# A minibinder for superoxide dismutase, change by change

Our target was superoxide dismutase [Cu-Zn] from Rhabditida.

Target sequence: MIFFGTVALLLISSFDAVESQRAVAVLRGNGGLNGTVWFLPSQQGGRITVKADIRGLRPNARHGFHIHQLGDLTNGCTSAGPHYNPAGNTHGGPSDTVRHVGDLGNIQANSLGVARFWLRDNLVMTGGMQSIIGRAVVLHANVDDLGRGTGAQREESLRTGNAGARIACGVIGIAS

Starting minibinder: MRRPYIVKDEKGDVFNLLVPKSDDELTEEEFLRIIAEIEEIDPNTFRVKVKRDDKEVTVYIESNDGKEVTI

Predicted complex (target, then binder):
Amino acid sequence: MIFFGTVALLLISSFDAVESQRAVAVLRGNGGLNGTVWFLPSQQGGRITVKADIRGLRPNARHGFHIHQLGDLTNGCTSAGPHYNPAGNTHGGPSDTVRHVGDLGNIQANSLGVARFWLRDNLVMTGGMQSIIGRAVVLHANVDDLGRGTGAQREESLRTGNAGARIACGVIGIAS
Amino acid sequence: MRRPYIVKDEKGDVFNLLVPKSDDELTEEEFLRIIAEIEEIDPNTFRVKVKRDDKEVTVYIESNDGKEVTI
């Protein structure tokens, strides 16, 4: 008689605890390059919001912006490994059907070297088997060609988008 | 392709909101709630106007009581 009511309460509590988590990466790079990248699940489910404020960029420049597999920064941003790609796809842009989960496209600095933006994404998650928590955000020196490189650049385009050097990175941690 | 919405506050500061293409039909009320949720501001303190033309969508933020709202 008493046994049944206790089980119901525990199940309700467990279900609520599995819902989405807020996450944050603090980006650090050379030459005063720094920022924060928040990952904000919708309270109504669906797409995650990525909210970023990144400063110290070259004025008006564009940069590849990706989630990489590993939160391992023991050798700067290099040890973060490749783009987060649990499905084994080739590189693309965030609007492509074929893309890495970590393929968030390009960011744009304004004339003051600041990039402030929100983006919403369908594949990035902070819960479940493909959660990005514990992985890394990496900002690249060059524009991501979104997998559209040709000729001598084609093979690299399908791996990295020819985005070049990793100029800032940060581990994605649980946030309040 | 994600759609950039240009968001302007009363000071004219520009902020990009990048949404998936499948969200093509966001209303003024939906933009207000998204902005209020993301920036954690009281949705009753501001309003949103959306101007659409052939090339871009601009979202304007205006305070309801004359005090500036910035993001």
């Amino acid at each position: 008689m008493i046994f049944f009511g206790t089980v119901a309460l525990l199940l309700i509590s467990s279900f609520d605890a599995v819902e989405s988590q807020r996450a944050v990466a603090v980006l650090r790079g050379n030459g005063g390059l720094n920022g924060t990248v928040w990952f904000l699940p919708s309270q109504q489910g669906g797409r995650i919001t990525v909210k970023a404020d990144i400063r110290g960029l070259r004025p008006n420049a564009r940069h590849g912006f990706h989630i990489h597999q590993l939160g391992d920064l023991t050798n700067g941003c290099t040890s973060a490994g490749p783009h987060y790609n649990p499905a084994g796809n080739t590189h693309g842009g965030p609007s492509d059907t074929v893309r890495h989960v970590g393929d968030l496209g390009n960011i744009q600095a304004n004339s003051l070297g600041v990039a402030r933006f929100w983006l919403r994404d369908n594949l990035v998650m902070t819960g479940g088997m493909q959660s990005i928590i514990g992985r890394a955000v990496v900002l690249h020196a060059n524009v991501d060609d979104l997998g559209r490189g040709t000729g001598a650049q084609r093979e690299e385009s399908l791996r990295t988008g020819n985005a070049g050097a990793r100029i800032a990175c940060g581990v994605i941690g649980i946030a309040s | 392709m994600r759609r950039p919405y240009i968001v302007k506050d009363e000071k004219g500061d520009v902020f990009n909101l990048l949404v998936p293409k499948s969200d093509d039909e966001l209303t003024e009320e939906e933009f207000l709630r998204i902005i209020a949720e993301i920036e954690e501001i009281d949705p009753n303190t501001f309003r949103v106007k959306v101007k659409r033309d052939d090339k871009e969508v601009t979202v304007y933020i205006e305070s309801n009581d004359g005090k500036e709202v910035t993001i």

Every structure here, and every gain, loss or neutral effect, was estimated by computation rather than measured.

## 1. Aspartate 23 to glutamate

We began in a binder loop, where changing aspartate 23 to glutamate made no appreciable difference to the prediction. The side chain grew longer and kept its charge, but neither design could be placed reliably on the target. The starting design remained the running best.

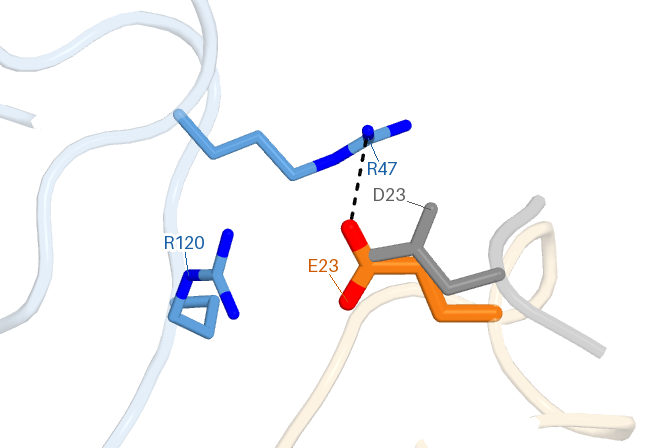
Aspartate 23 to glutamate, with the old side chain in gray, the new one in orange, and target Arg47 and Arg120 in blue. Throughout, dashed lines are the polar contacts of just the one model drawn; a bond that most other predictions lack is treated as absent in the text.

## 2. Valine 19 to glutamate

Valine 19 to glutamate, in the binder's second strand, scored level with the running best. Trading a small hydrophobic group for an acid left the binding arrangement unresolved, so there were no contacts to interpret, and the change was dropped.

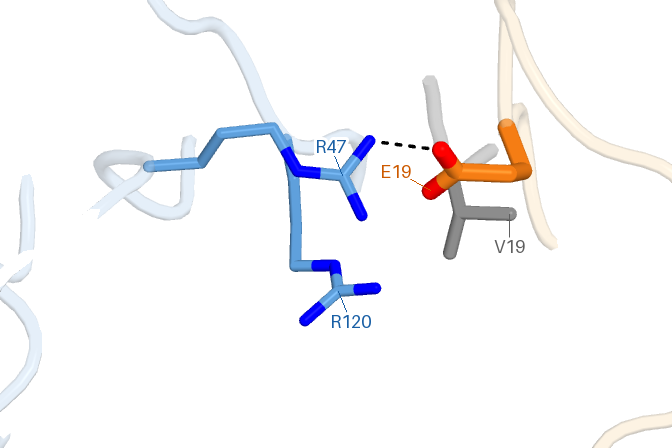
Valine 19 to glutamate, shown with Arg47 and Arg120 of the target.

## 3. Proline 20 to glutamine

One residue along, proline 20 to glutamine was computed to be neutral. This variant did adopt a defined pose, with Gln20 hydrogen bonding to target Asp121 and the backbone of target Pro94. Yet those plausible bonds brought no overall gain, and the proline stayed.

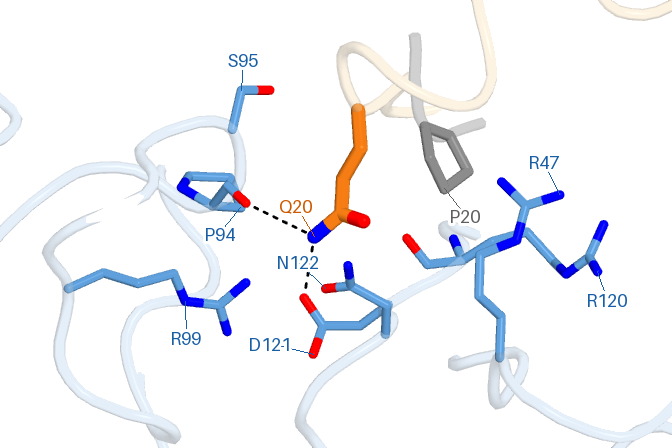
Proline 20 to glutamine, among target residues including Pro94, Ser95 and Asp121.

## 4. Arginine 2 to tyrosine

With arginine 2 to tyrosine, in the binder's first strand, the modelled interface improved. Where the starting design had no dependable placement, Tyr2 now rested against target Pro94, Leu104 and Leu119 and hydrogen bonded to the backbone of Leu104.

Why might tyrosine have suited this spot? Its ring offers a broad surface to nonpolar neighbors, while its hydroxyl can satisfy an exposed backbone group, probably a better match than a flexible, charged arginine. This variant became the running best.

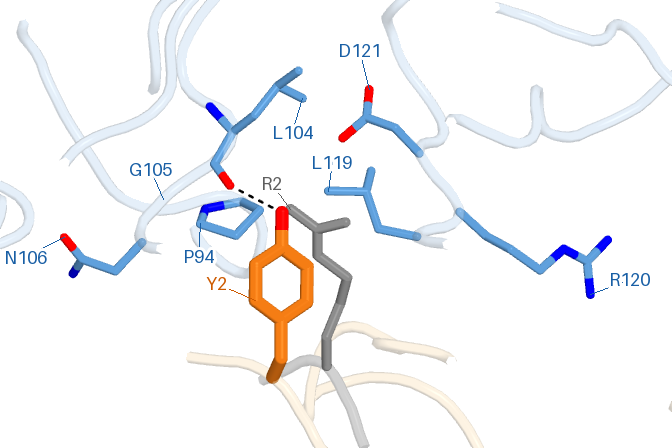
Arginine 2 to tyrosine, with target residues including Pro94, Leu104 and Leu119.

## 5. Isoleucine 38 to tyrosine

In the binder's first helix, isoleucine 38 to tyrosine scored below the running best. Ile38 had nestled against target Thr49, Lys51 and Trp118, and with tyrosine there the complex no longer had a clear arrangement. The larger ring may have been too bulky for that space. Isoleucine was kept.

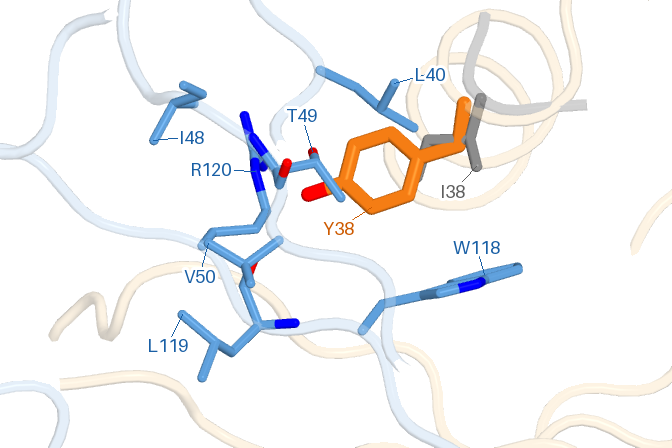
Isoleucine 38 to tyrosine, laid onto the earlier design's pose, with target residues including Thr49 and Trp118.

## 6. Glutamate 37 to tyrosine

Next door, glutamate 37 to tyrosine was computed to be strongly unfavorable. Glu37 had lain against a target loop, hydrogen bonding to Ser42 and the backbone of Gln43, whereas the tyrosine variant could not be positioned with any certainty. Presumably an aromatic ring could not stand in for a carboxylate at this polar site, and the change was discarded.

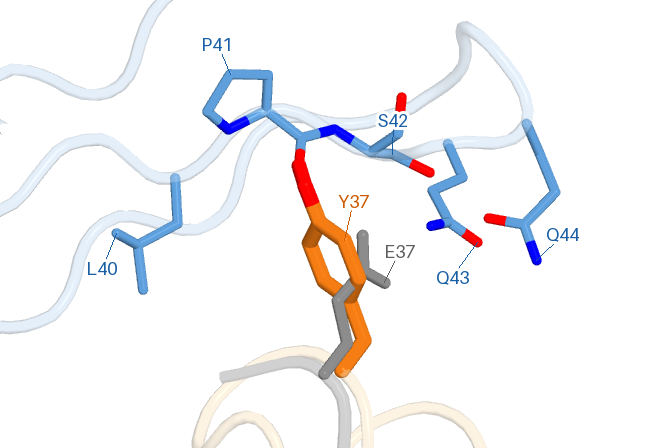
Glutamate 37 to tyrosine, beside the target stretch from Leu40 to Gln44.

## 7. Isoleucine 35 to valine

Changing isoleucine 35 to valine, in the same helix, improved the modelled interface greatly. Both side chains touched target Trp118, so the local contact did not explain the gain.

The differences lay elsewhere. Binder Ser22 met target Ser95, binder Asp23 met target Arg47, and binder Ile34 reached Trp118. Meanwhile, binder Val7 left Trp118 and binder Phe15 left target Lys51. Trimming a single carbon may have let the binder settle differently around the tryptophan. Val35 joined Tyr2 in the running best.

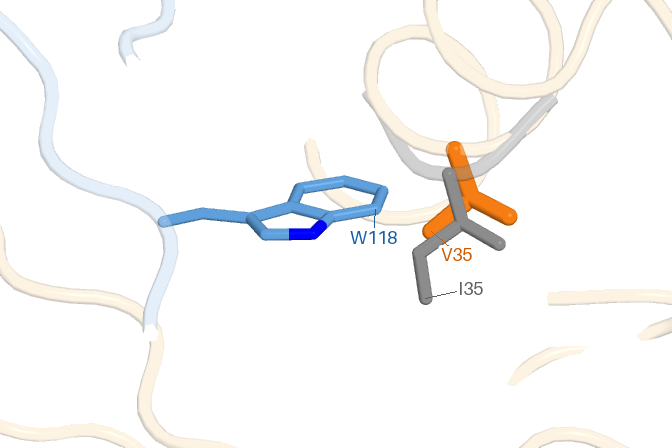
Isoleucine 35 to valine, next to target Trp118.

## 8. Glutamate 37 to aspartate

When the change was glutamate 37 to aspartate, the modelled interface deteriorated. Asp37 still hydrogen bonded to target Ser42, but lost the close fit against that residue and the bond to the Gln43 backbone. Since the charge was the same, reach appeared to matter here. Glutamate stayed.

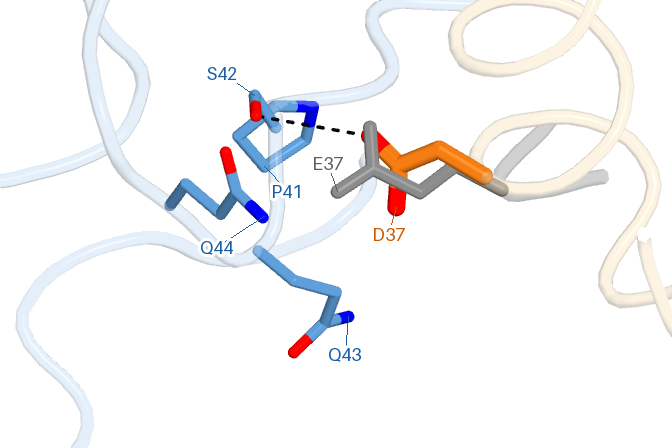
Glutamate 37 to aspartate, with target Pro41, Ser42, Gln43 and Gln44.

## 9. Valine 69 to isoleucine

Near the binder's C terminus, valine 69 to isoleucine scored about the same as the running best. Neither residue at this loop position made lasting contact with the target, so the extra carbon apparently had nothing to bury against. It was not carried forward.

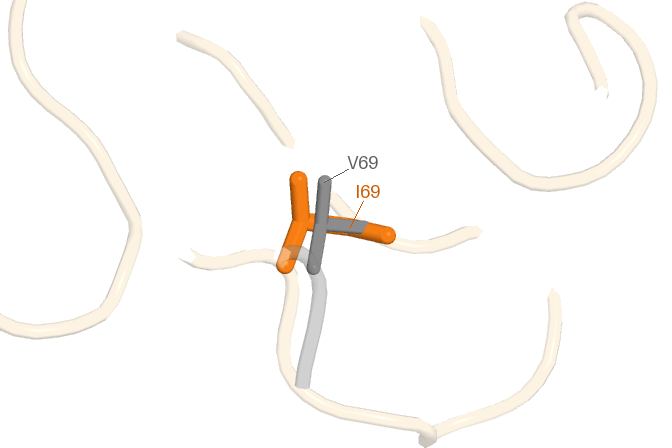
Valine 69 to isoleucine, with no target residue near enough to be drawn.

## 10. Isoleucine 71 to leucine

At the very end of the binder, isoleucine 71 to leucine left the modelled interface no better or worse. Ile71 had leaned on target Trp118, while Leu71 made a backbone hydrogen bond to target Arg116 instead. One interaction may have offset the other, and isoleucine remained.

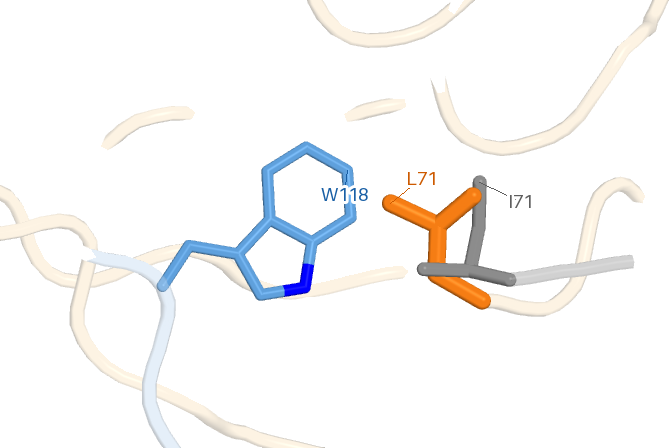
Isoleucine 71 to leucine, shown with target Trp118.

## 11. Aspartate 13 to glutamate

Aspartate 13 to glutamate, in the binder's second strand, was computed to be neutral. Asp13 had only grazed target Arg116, and the longer Glu13 formed a salt bridge with it. Pairing charges costs them some hydration and freedom of movement, which perhaps cancelled the benefit. The running best kept its aspartate.

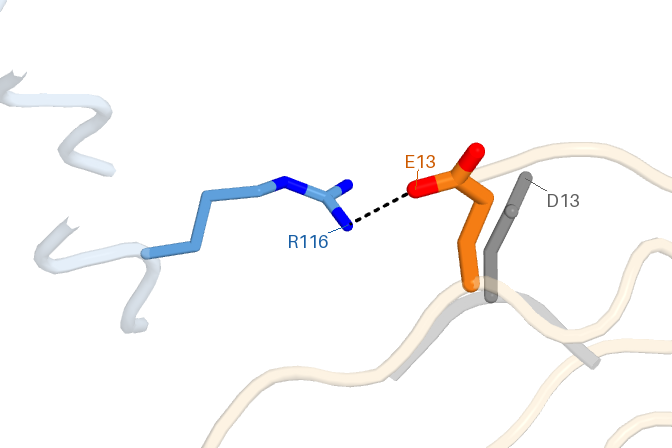
Aspartate 13 to glutamate, alongside target Arg116.

## 12. Phenylalanine 15 to tryptophan

On that same strand, phenylalanine 15 to tryptophan scored on a par with the running best. Phe15 had covered target Arg116, Phe117 and Trp118, and the larger ring extended to Lys51 as well.

Binder Met1, Val7 and Pro20 picked up contacts with target Leu146, Trp118 and Arg47, respectively, but the contacts that had arrived with Val35 disappeared. The added bulk seemed merely to redistribute the packing, and it was not retained.

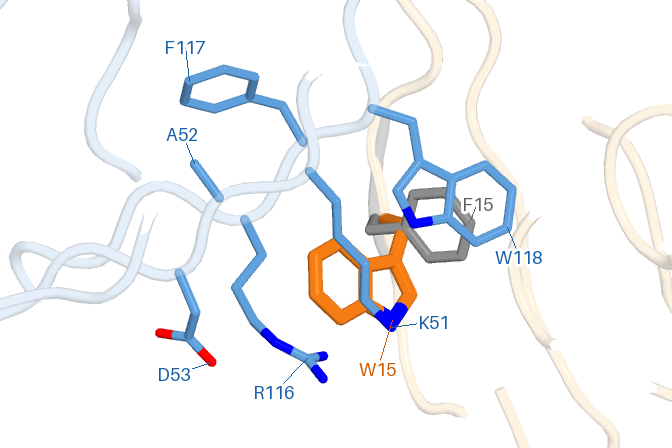
Phenylalanine 15 to tryptophan, with target residues including Lys51, Arg116, Phe117 and Trp118.

## 13. Glutamate 40 to aspartate

The prediction hardly moved for glutamate 40 to aspartate, in the loop after the binder's first helix. The shorter acid gave up a salt bridge with target Arg22 and found no stable partner, and binder Pro20 lost touch with target Ser95. Those interactions apparently contributed little. With nothing gained, Glu40 stayed.

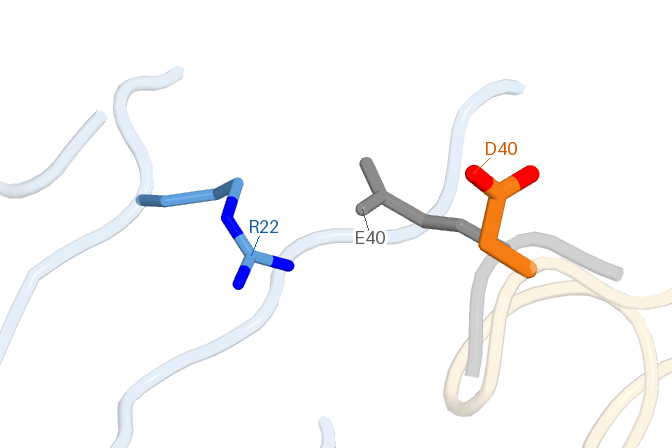
Glutamate 40 to aspartate, shown with target Arg22.

## 14. Glutamate 37 to arginine

Back in the helix, glutamate 37 to arginine scored far below the running best. Arg37 hydrogen bonded to the backbone of target Pro41 and lay against Gln43, but the original bonds to Ser42 and the Gln43 backbone were gone. Arginine's side chain donates hydrogen bonds where glutamate's accepts them, so it was probably a poor partner for those groups. The variant was set aside.

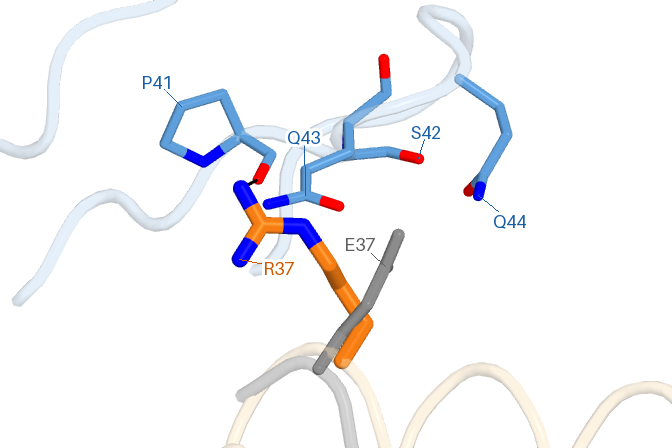
Glutamate 37 to arginine, beside target residues Pro41 through Gln44.

## 15. Tyrosine 2 to isoleucine

With tyrosine 2 to isoleucine, the modelled interface deteriorated sharply. Ile2 held on to target Pro94 but lost Leu104 and Leu119, along with the backbone hydrogen bond. Binder Pro20, Lys21 and Ser22 also let go of target Ser95.

Hydrophobic character alone was evidently insufficient. The tyrosine's length and hydroxyl may have anchored this whole end of the interface, and it stayed in the running best.

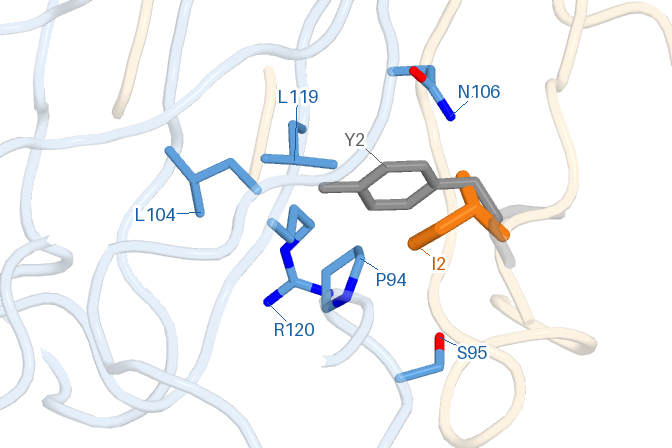
Tyrosine 2 to isoleucine, with target residues including Pro94, Ser95, Leu104 and Leu119.

## 16. Glutamate 37 to glutamine

Glutamate 37 to glutamine was computed to be highly unfavorable. Gln37 hydrogen bonded to the backbone of target Pro41, abandoning Ser42 and Gln43.

Recall that aspartate had kept the charge without the length. Glutamine kept the length without the charge, and its setback was larger. Together with tyrosine and arginine, these variants suggested that the site called for a carboxylate first, and then enough reach to place it. Glu37 was retained.

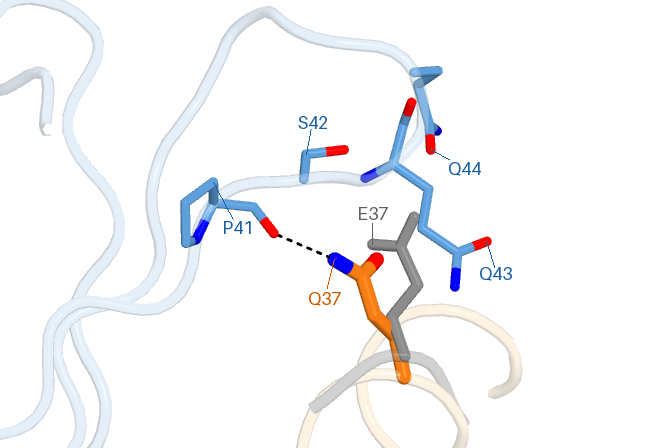
Glutamate 37 to glutamine, with Pro41, Ser42, Gln43 and Gln44 of the target.

## 17. Phenylalanine 15 to arginine

Phenylalanine 15 to arginine, in the binder's second strand, scored above the running best. Arg15 preserved the ring's contacts with target Arg116, Phe117 and Trp118 and added Lys51. It also hydrogen bonded to the backbones of target Ala52 and Phe117 and formed a salt bridge with Asp53.

That placed a positive charge close to target Lys51 and Arg116, but the new polar bonds apparently outweighed the repulsion. Tryptophan had covered the same residues without a gain, which supported that reading.

Elsewhere, binder Val7, Val19 and Pro20 gained contacts with target Trp118, Arg120 and Arg47, respectively. Binder Pro20 and Ser22 drew away from target Ser95, and binder Asp23 lost its packing against target Arg47. Arg15 was carried forward.

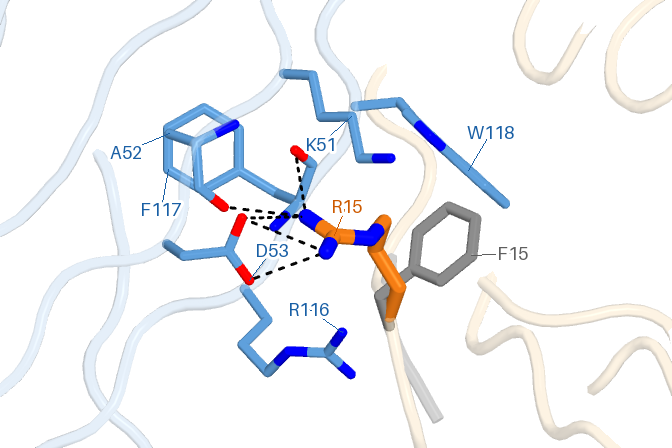
Phenylalanine 15 to arginine, with target Lys51, Ala52, Asp53, Arg116, Phe117 and Trp118.

## 18. Arginine 47 to lysine

Changing the binder's own arginine 47 to lysine, in its third strand, was computed to make no real difference. Neither side chain engaged the target persistently, and the charge was conserved, which likely explained the neutral result. The running best stood.

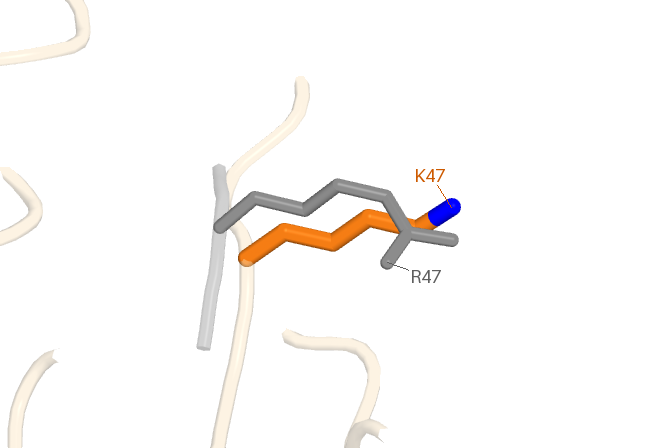
Binder arginine 47 to lysine, with no target residue close enough to appear.

## What the predictions favored

The best design overall carried arginine 2 to tyrosine, isoleucine 35 to valine and phenylalanine 15 to arginine. It scored far above the start, and its interface was predicted with confidence.

Final minibinder: MYRPYIVKDEKGDVRNLLVPKSDDELTEEEFLRIVAEIEEIDPNTFRVKVKRDDKEVTVYIESNDGKEVTI

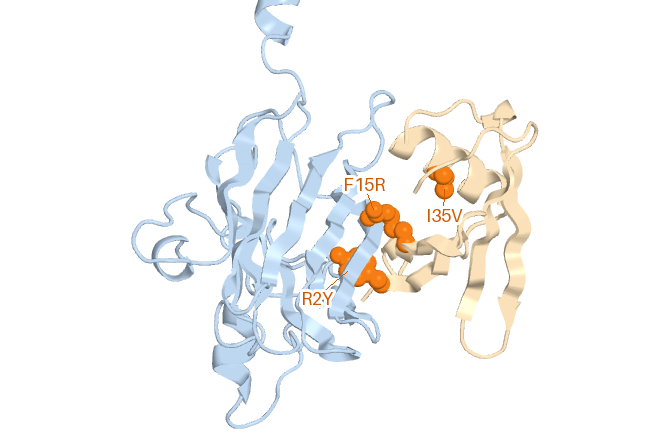
The whole final complex, with the target in pale blue, the binder in pale orange, and side chains that differ from the start as orange spheres.

So what did this target ask of a binder? At the center of the model was a pairing of strands, with binder Asn16 and Leu18 making backbone hydrogen bonds along target Arg116, Trp118 and Arg120. Aliphatic side chains from binder Val7, Leu17, Val35, Ile38 and Ile71 gathered around Trp118. Here the predictions favored modest size: valine over isoleucine at position 35, and isoleucine over tyrosine at 38.

Around that center, they favored side chains that combined packing with well-placed polar groups. At binder position 2, that meant a tyrosine spanning target Pro94, Leu104 and Leu119. At 15, it meant an arginine lying across the target strands and reaching Asp53. At 37, it meant a glutamate, which in the final model bonded to target Ser42 and formed a salt bridge with Arg120.

The changes to avoid, by these predictions, were shortening, neutralizing or reversing that glutamate, putting a bulky ring at 37 or 38, and reducing Tyr2 to a smaller aliphatic residue. Conservative swaps away from the target, and lone salt bridges at binder positions 13 and 40, made little computed difference.